# Nanobody mutations against a pyridoxamine 5'-phosphate oxidase N-terminal domain-containing protein

Target sequence: MPELAEAEARRRFTAARVARLATVDEAGRPHQVPVVCVTVSAEGTGAADRIVTAVDHKPKTTARLKRLRNIAAHPAVCLLADAYDEDWDHLWWVRADGEASVLTPGAADPAVRQAHARAVGLLCAKYPQYRDDPPAGPVIAVTVRRWSGWQARAEPSGRRTPCTPVVPETHEE

Starting nanobody, numbered sequentially along the chain: EVQLVESGGGLVQTGDSLRLSCAASGSDIRFFEMAWFRQAPGKQRELVARVSVNGITYYADFAKVRFTISRDTAKQTVYLQMSSLRPEDTAVYYCAVDDLVELYWGQGTQVTVSS

Predicted starting complex, target first:
């Protein structure tokens, strides 16, 4: 099994534009939703990596409230990013396993409000879609405890690319 | 902003125990992951132990048996109990608060373990 090194799994996750956040409800049932997120690297400090993702405060959905309740009951979470390709030699996935906490914008503690504001700034920097309408709801902060990943084996170089259909030139000339 | 002041360092002998304290102010440490790091001369700063917002503890391999992190939210204090100290534990020990986005450091306390 070609496992990815933790540093490579982290690198691929960091570059991903969408991940899947898995949480567990009070009854132990899994729930999963797509999220956009930012990886905060602890390069050179020895600290754990972090992943931040916003919970949109606009018209609430049951799914948005459910993930917050799930994290309150069971803070263990994971996030998955992957690539599908019709050439299965190019398949991969990467996963962050960690512990989630919630930063609320209206928290009484000013340091929590500052942490929330910094996380929103990181999200706005990565996703231009947030710049005109920054996230105003809670932020889920995940402390990453383990990076894992897998990739399919690639064939050695020297194989020819399969033919693609040839489009005849038009007679417009 | 949270402020951290470490104390309890000093010169001790191999085999001794020592308890470091980190007094926090400006914020309630209940909401943050708290950690101890150390930096020996000429080496990079390394994690010793952390305690999560949910009270779960994590240790570096060298610390798992000999060191214990704990916190007292009423006193706003984080502790590192160190036992069976060795000369290689000689370092400046730093308390850190992790607001789940960034780390903030105290100024450190020196621990020196003599033969």
């Amino acid at each position: 099994m070609p496992e990815l090194a933790e540093a490579e799994a982290r690198r691929r996750f960091t570059a991903a534009r969408v991940a899947r956040l898995a949480t567990v409800d009070e009854a132990g049932r899994p729930h999963q939703v797509p999220v956009v997120c930012v990886t905060v690297s602890a390069e050179g400090t020895g600290a754990a990596d972090r992943i931040v993702t916003a919970v949109d405060h606009k018209p609430k959905t049951t799914a948005r409230l459910k993930r917050l309740r799930n994290i309150a009951a069971h803070p263990a979470v994971c996030l998955l990013a992957d690539a599908y390709d019709e050439d299965w030699d190019h398949l991969w996935w990467v996963r962050a396993d960690g512990e989630a906490s919630v930063l609320t914008p209206g928290a009484a503690d000013p340091a929590v409000r500052q942490a929330h504001a910094r996380a929103v700034g990181l999200l706005c920097a990565k996703y231009p879609q947030y710049r005109d309408d920054p996230p105003a709801g809670p932020v889920i902060a995940v402390t990453v405890r383990r990076w894992s990943g897998w990739q399919a084996r690639a064939e050695p170089s020297g194989r020819r690319t399969p033919c693609t259909p040839v489009v005849p030139e038009t007679h417009e000339e | 902003e949270v402020q951290l002041v470490e104390s309890g360092g000093g010169l001790v002998q191999t085999g001794d125990s020592l308890r470091l304290s980190c007094a926090a102010s400006g914020s309630d440490i209940r909401f943050f992951e708290m950690a101890w790091f150390r930096q020996a001369p000429g080496k990079q700063r390394e994690l010793v132990a952390r305690v999560s917002v949910n009270g779960i503890t994590y240790y570096a391999d060298f610390a798992k048996v000999r060191f214990t992190i704990s916190r007292d939210t009423a006193k706003q204090t984080v502790y590192l109990q160190m036992s069976s100290l060795r000369p290689e534990d000689t370092a400046v020990y730093y308390c850190a608060v992790d607001d789940l986005v960034e780390l903030y450091w105290g100024q450190g306390t020196q621990v020196t373990v003599s033969s």

Every structure and binding outcome here is a prediction from a modeled interface, not a measurement.

## Candidate 1: p.Tyr58Asn, p.Val101Leu

Problem: The starting nanobody is the current lead. What do p.Tyr58Asn in CDR2 and p.Val101Leu in CDR3 do to it?

Solution: Predicted binding is greatly reduced. In the lead, Tyr58 hydrogen-bonds to target Glu99 and Arg145 and lies against the latter, while Val101 only grazes the target. Asparagine may be too short to substitute, but the candidate has no reliable pose, and either mutation could be responsible.

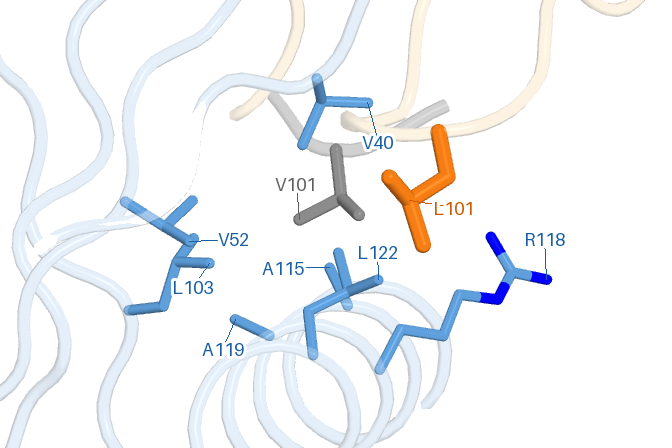
p.Val101Leu near target Val40, Ala115, Arg118, Ala119 and Leu122, with the old side chain gray, the new one orange and target residues blue. Here and below, any dashes link polar atoms that lie close in one sampled model; the text follows the consensus of the predictions, so the two can differ.

## Candidate 2: p.Ser52Asp, p.Tyr58Gly, p.Asp99Glu

Problem: How does the lead fare with p.Ser52Asp and p.Tyr58Gly in CDR2, plus p.Asp99Glu in CDR3?

Solution: The trio is expected to hurt badly, and no dependable complex emerges. Binder Ser52 and Tyr58 both hydrogen-bond to target Glu99, which aspartate could repel and glycine cannot reach. Glutamate keeps the charge that pairs binder Asp99 with target Arg118, though the effects cannot be separated.

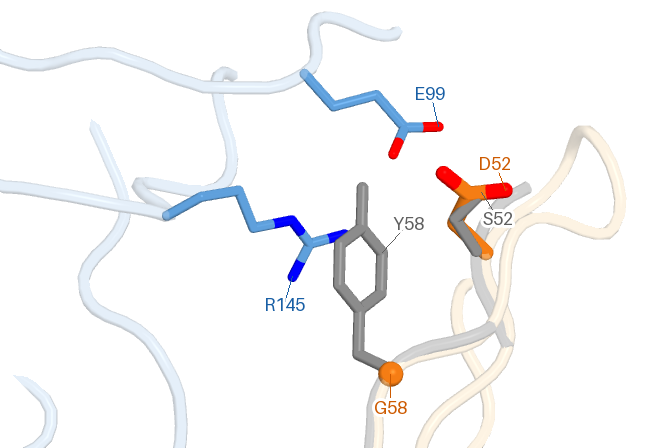
p.Tyr58Gly and p.Ser52Asp, overlaid on the earlier pose, with target Glu99 and Arg145.

## Candidate 3: p.Phe32Ser

Problem: What follows from p.Phe32Ser in CDR1?

Solution: This mutation is predicted to impair binding severely. Binder Phe32 rests on Ala111 and Val112 of a target helix, whereas the serine version finds no convincing pose. A small polar side chain probably lacks the hydrophobic bulk needed here.

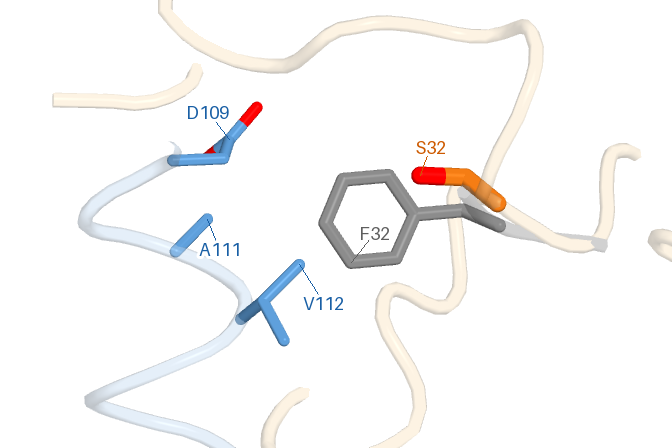
p.Phe32Ser, overlaid on the earlier pose, with target Asp109, Ala111 and Val112.

## Candidate 4: p.Asn54Trp, p.Tyr104Glu

Problem: What is the effect of p.Asn54Trp in CDR2 with p.Tyr104Glu in CDR3?

Solution: Predicted binding drops sharply, leaving the pose uncertain. Binder Asn54 sits against target Pro75 and Glu99 and hydrogen-bonds to the latter, an arrangement that bulky tryptophan may disrupt. Binder Tyr104 only brushes target Arg118, but its replacement could also contribute.

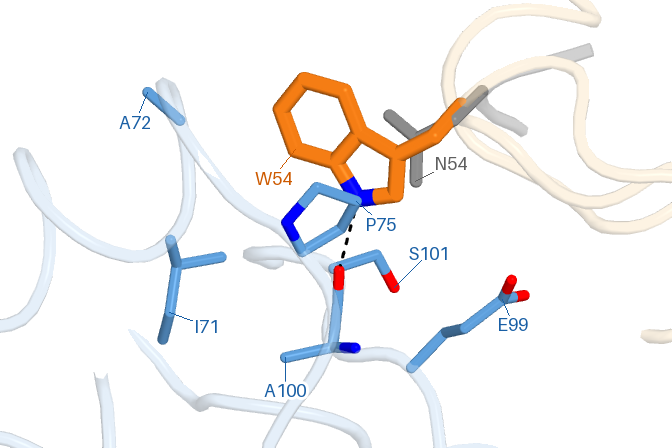
p.Asn54Trp with target Pro75, Glu99, Ala100 and Ser101.

## Candidate 5: p.Asp99Tyr

Problem: How does p.Asp99Tyr in CDR3 affect the lead?

Solution: Predicted binding is improved, and this candidate becomes the current lead. Binder position 99 trades a salt bridge with target Arg118 for packing against target Ala111. In this setting, covering a nonpolar patch of helix may be worth more than the charge pair.

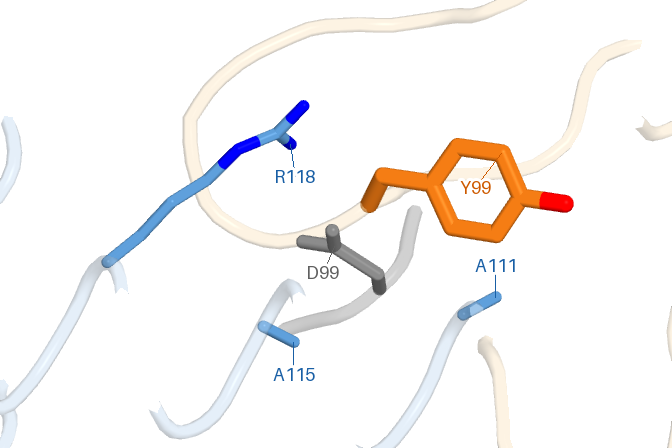
p.Asp99Tyr with target Ala111, Ala115 and Arg118.

## Candidate 6: p.Ser27Ala, p.Phe32Asn

Problem: What happens when CDR1 takes p.Ser27Ala and p.Phe32Asn?

Solution: The pair is expected to hurt considerably. Binder Ala27 cannot keep serine's hydrogen bond to target Asp109. Binder Asn32 makes one to that residue but gives up the packing on target Ala111 and Val112, and binder Phe31 slips off Asp109. The new polar contact apparently cannot offset these losses.

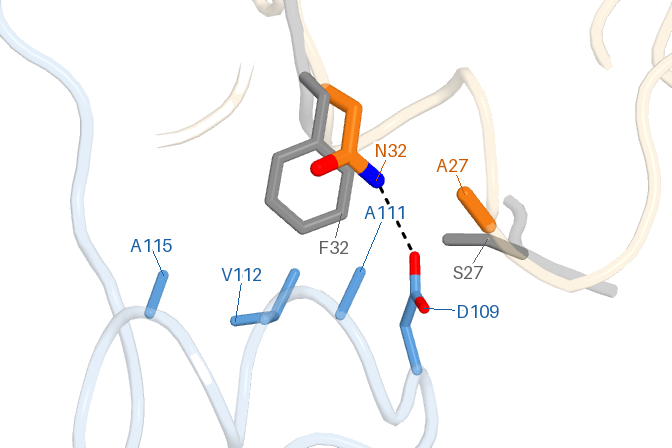
p.Phe32Asn and p.Ser27Ala with target Asp109, Ala111, Val112 and Ala115.

## Candidate 7: p.Glu33Gln

Problem: What does p.Glu33Gln in CDR1 do?

Solution: Predicted binding is much reduced, with no trustworthy pose. Binder Glu33 forms a salt bridge with target Arg145. Glutamine is similar in size but neutral, which suggests that the negative charge is what matters.

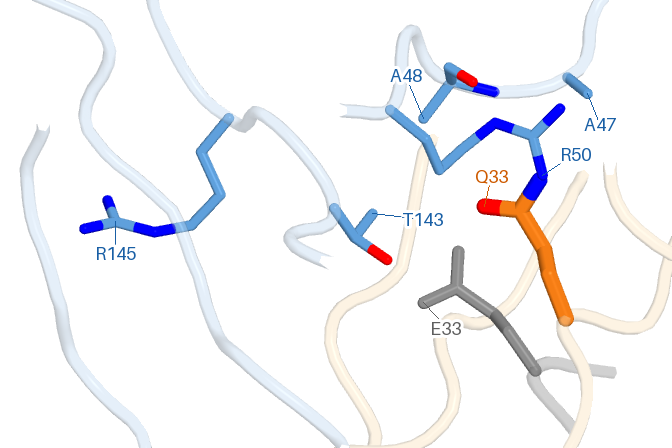
p.Glu33Gln with target Arg50, Thr143 and Arg145.

## Candidate 8: p.Asn54Phe

Problem: How does p.Asn54Phe in CDR2 compare with the lead?

Solution: It is predicted to impair binding heavily, and its placement is unresolved. Phenylalanine cannot reproduce the hydrogen bond from binder Asn54 to target Glu99, and its ring may fit poorly beside target Pro75.

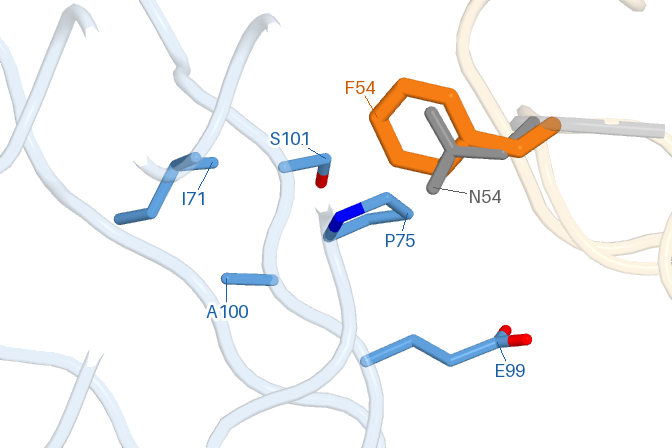
p.Asn54Phe with target Pro75, Glu99, Ala100 and Ser101.

## Candidate 9: p.Asn54His, p.Gly55Asp, p.Leu100Phe

Problem: What results from p.Asn54His and p.Gly55Asp in CDR2 with p.Leu100Phe in CDR3?

Solution: The combination is expected to help, and all three mutations join the current lead. Binder His54 keeps asparagine's Pro75 contact and Glu99 hydrogen bond on the target, adding contact with Ser101 and a hydrogen bond to the Ala100 backbone. Binder Phe100 retains leucine's packing on target Arg50, Ala115, Arg118 and Ala119, extends to Val40 and Val52, and makes a backbone hydrogen bond with Arg118.

Binder position 55 has no lasting contact before or after, while binder Ile56 and Val101 now meet target Glu99 and Ala42, respectively. Fuller packing plausibly explains the gain, but no single mutation can be credited.

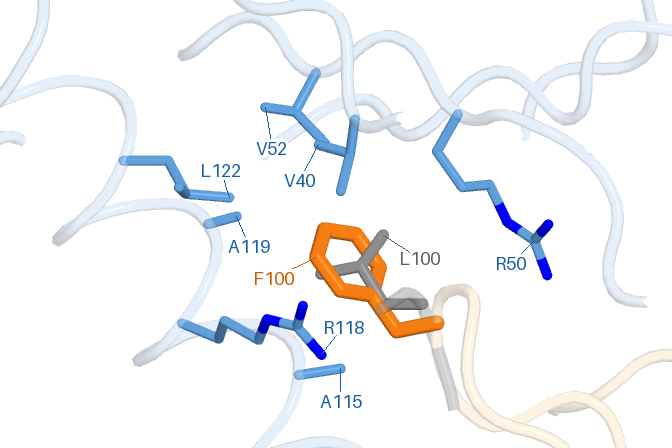
p.Leu100Phe with target Val40, Arg50, Val52, Ala115, Arg118 and Ala119.

## Candidate 10: p.Tyr58Trp, p.Tyr99Asp

Problem: How does the lead respond to p.Tyr58Trp in CDR2 and the CDR3 reversion p.Tyr99Asp?

Solution: Predicted binding is improved, so the current lead adopts both. Binder Trp58 makes no persistent contact, giving up tyrosine's hydrogen bonds to target Glu99 and Arg145. Binder Asp99 lies against target Ala115, whereas tyrosine touched Ala111.

The pose shifts. New packing joins binder Phe37 to target Ala47, binder Arg50 to target Arg145, and binder Asp98 to target Arg50, while some other contacts lapse, including binder Ile56 on target Glu99. The mutated residues' own contacts do not explain the gain, which may come from this repositioning.

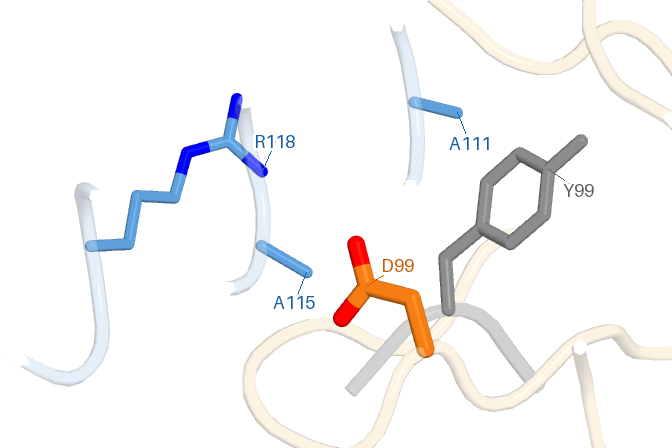
p.Tyr99Asp with target Ala111, Ala115 and Arg118.

## Candidate 11: p.Gly26Phe

Problem: What does p.Gly26Phe in CDR1 change?

Solution: Predicted binding is essentially unchanged, and the lead keeps glycine. Either residue merely skims target Ala111, so the ring seems to find little to grip.

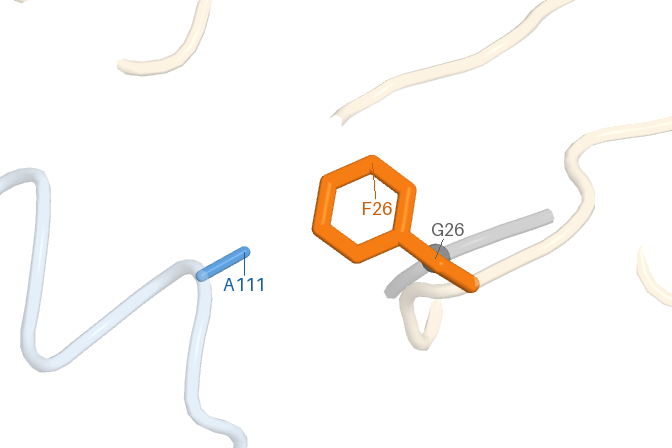
p.Gly26Phe with target Ala111.

## Candidate 12: p.Arg50Gln, p.Ser52Asn

Problem: What comes of p.Arg50Gln and p.Ser52Asn in CDR2?

Solution: Together they are predicted to impair binding markedly. Binder Gln50 replaces a close approach of like charges with a hydrogen bond to target Arg145, but binder Asn52 loses serine's hydrogen bond to target Glu99. Binder Glu33 abandons its Arg145 salt bridge for target Thr143, and binder Val101 loses its backbone hydrogen bond to target Arg50. These losses appear to outweigh any relief from repulsion.

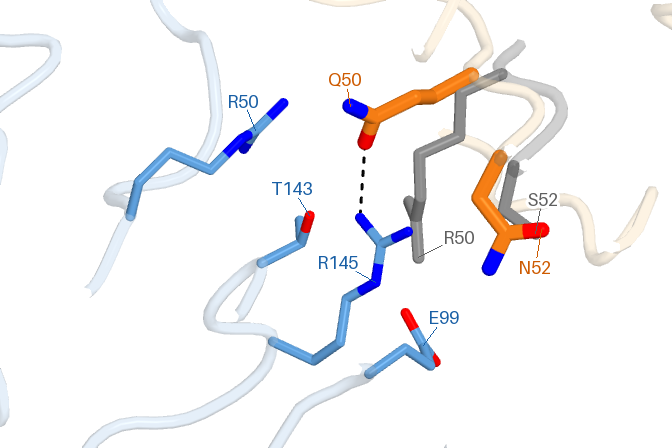
p.Arg50Gln and p.Ser52Asn with target Arg50, Glu99, Thr143 and Arg145.

## Candidate 13: p.Phe32Leu

Problem: What is the outcome of p.Phe32Leu in CDR1?

Solution: Predicted binding stays about level, and the lead is retained. Binder Leu32 does not sustain the packing on target Ala111 and Val112. Elsewhere, binder Val101 gains target Ala115 and binder Phe100 loses target Leu103. Given the serine and asparagine results, hydrophobic character at 32 may matter more than those particular contacts, perhaps by supporting the loop.

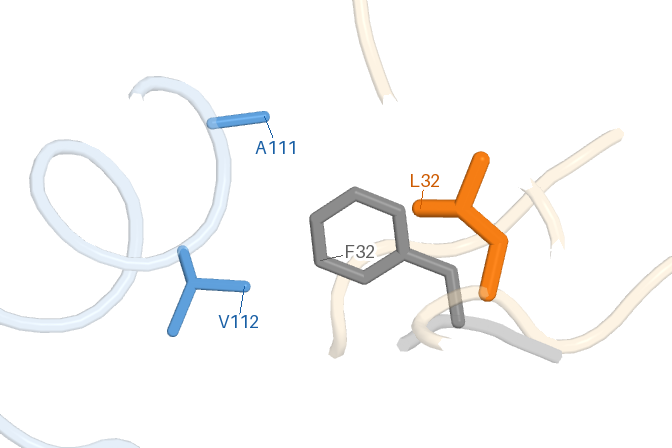
p.Phe32Leu with target Ala111 and Val112.

## Candidate 14: p.His54Gly, p.Phe100Leu

Problem: How do p.His54Gly in CDR2 and p.Phe100Leu in CDR3 perform?

Solution: They are expected to hurt greatly, and no credible pose is found. In the current lead, His54 nestles against target Pro75 and Glu99, and Phe100 covers target Ser101, Leu103 and Ala141. Shrinking both probably weakens the packing, though each one's share is unknown.

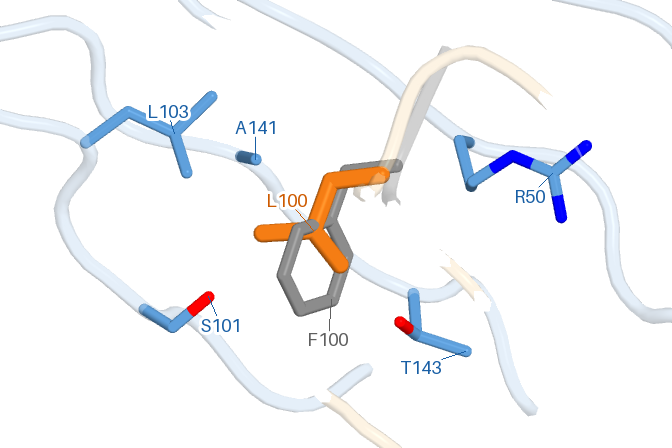
p.Phe100Leu with target Ser101, Leu103, Ala141 and Thr143.

## Candidate 15: p.Ser27Asp, p.Phe31Ile, p.Ile56Val

Problem: What happens with p.Ser27Asp and p.Phe31Ile in CDR1, plus p.Ile56Val in CDR2?

Solution: Predicted binding falls steeply. Binder position 27 loses its hydrogen bond to target Asp109, possibly through charge repulsion, and position 31 no longer rests on target Asp109 and Val112. Binder position 56 stays marginal, while Val101 loses its backbone hydrogen bond to target Arg50. A loosened CDR1 is a likely cause, though no mutation is isolated.

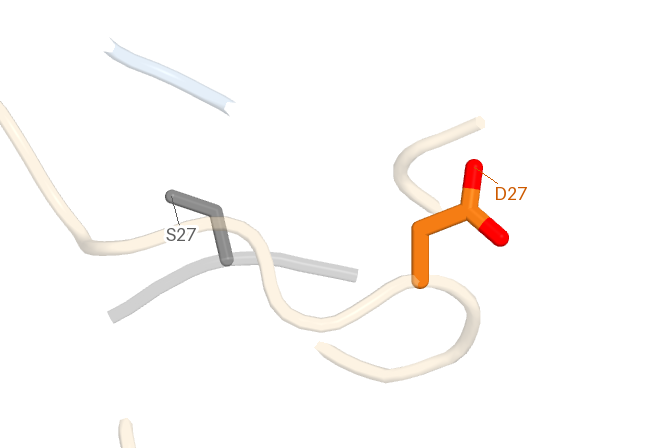
p.Ser27Asp, with the old binder overlaid on the new pose and no target residue near enough to draw.

## Candidate 16: p.His54Arg

Problem: How does p.His54Arg in CDR2 fare?

Solution: Predicted binding is strongly reduced. Binder Arg54 still touches target Pro75, but leaves Glu99 and hydrogen-bonds to the backbone of target Ile71 and Ala72. Hydrogen bonds from binder Ser52 to target Glu99 and from binder Val101 to target Arg50 disappear. The long side chain seems to gain its new partners at the expense of the wider fit.

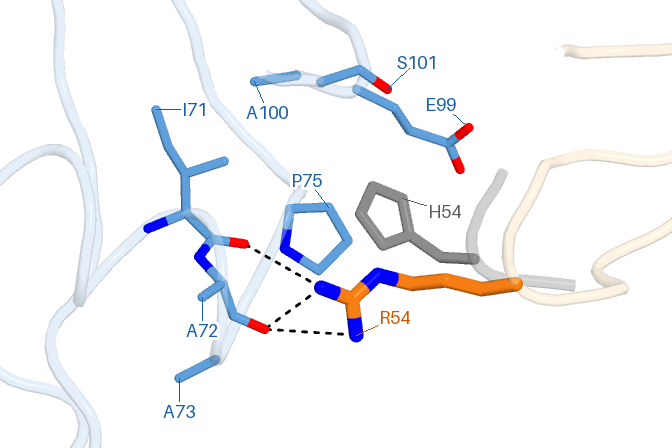
p.His54Arg with target Ile71, Ala72, Pro75 and Glu99.

## Candidate 17: p.Gly26Pro, p.Phe31Tyr, p.Leu103Arg

Problem: What is the effect of p.Gly26Pro and p.Phe31Tyr in CDR1 with p.Leu103Arg in CDR3?

Solution: Predicted binding is roughly unchanged, so the lead stands. Binder Pro26 gives up only a glancing contact, and Tyr31 preserves the packing on target Asp109 and Val112. Binder Arg103 keeps target Ala47, loses Thr45 and hydrogen-bonds to the Ala48 backbone, but approaches the positive target Arg50. Binder Phe37 also leaves target Gly46. Gains and losses may cancel.

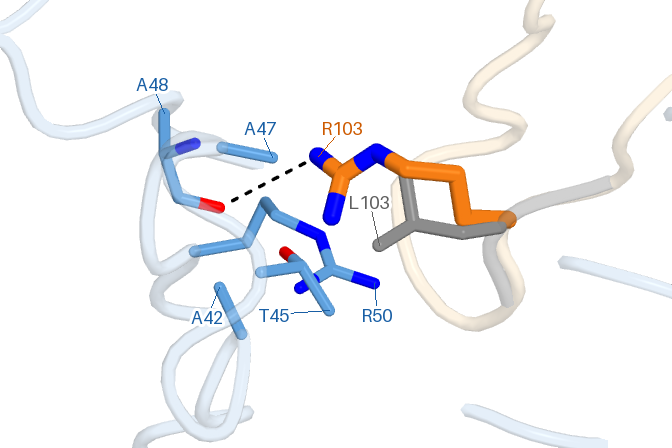
p.Leu103Arg with target Thr45, Ala47, Ala48 and Arg50.

## The final design and what the target wants

Candidate 10 is the best overall, with predicted binding far better than the start and a confidently modeled interface. It carries p.Asn54His, p.Gly55Asp, p.Tyr58Trp and p.Leu100Phe, with position 99 back to aspartate.

Final sequence: EVQLVESGGGLVQTGDSLRLSCAASGSDIRFFEMAWFRQAPGKQRELVARVSVHDITWYADFAKVRFTISRDTAKQTVYLQMSSLRPEDTAVYYCAVDDFVELYWGQGTQVTVSS

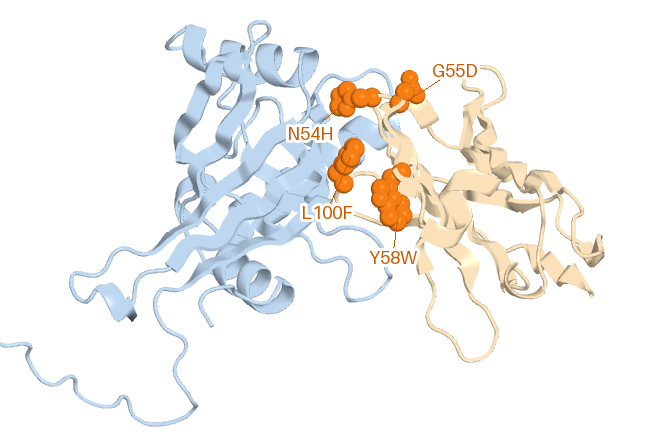
The whole final complex, with the target pale blue, the binder pale orange and side chains that differ from the start as orange spheres.

In CDR1, the predictions favor serine at 27 to hydrogen-bond with target Asp109, an aromatic ring at 31 over target Val112, a sizable hydrophobe at 32, and a negative charge at 33 facing target Arg145.

In CDR2, they favor keeping Arg50 and Ser52, with the serine bonded to target Glu99, and a moderately sized polar residue such as histidine at 54 beside target Pro75. Designs with an aromatic residue at 58 fare best, even without steady contact there.

In CDR3, the favored design pairs Asp98 with target Arg50, sets Phe100 against target Ser101, Leu103 and Ala141, and hydrogen-bonds the Val101 backbone to target Arg50. The preference at binder position 99 appears to depend on context.

The predictions argue against neutralizing binder position 33, making 32 small and polar, or placing phenylalanine or arginine at 54. Tryptophan or glycine at 54 and small residues at 58 are also suspect, though they appear only alongside other mutations.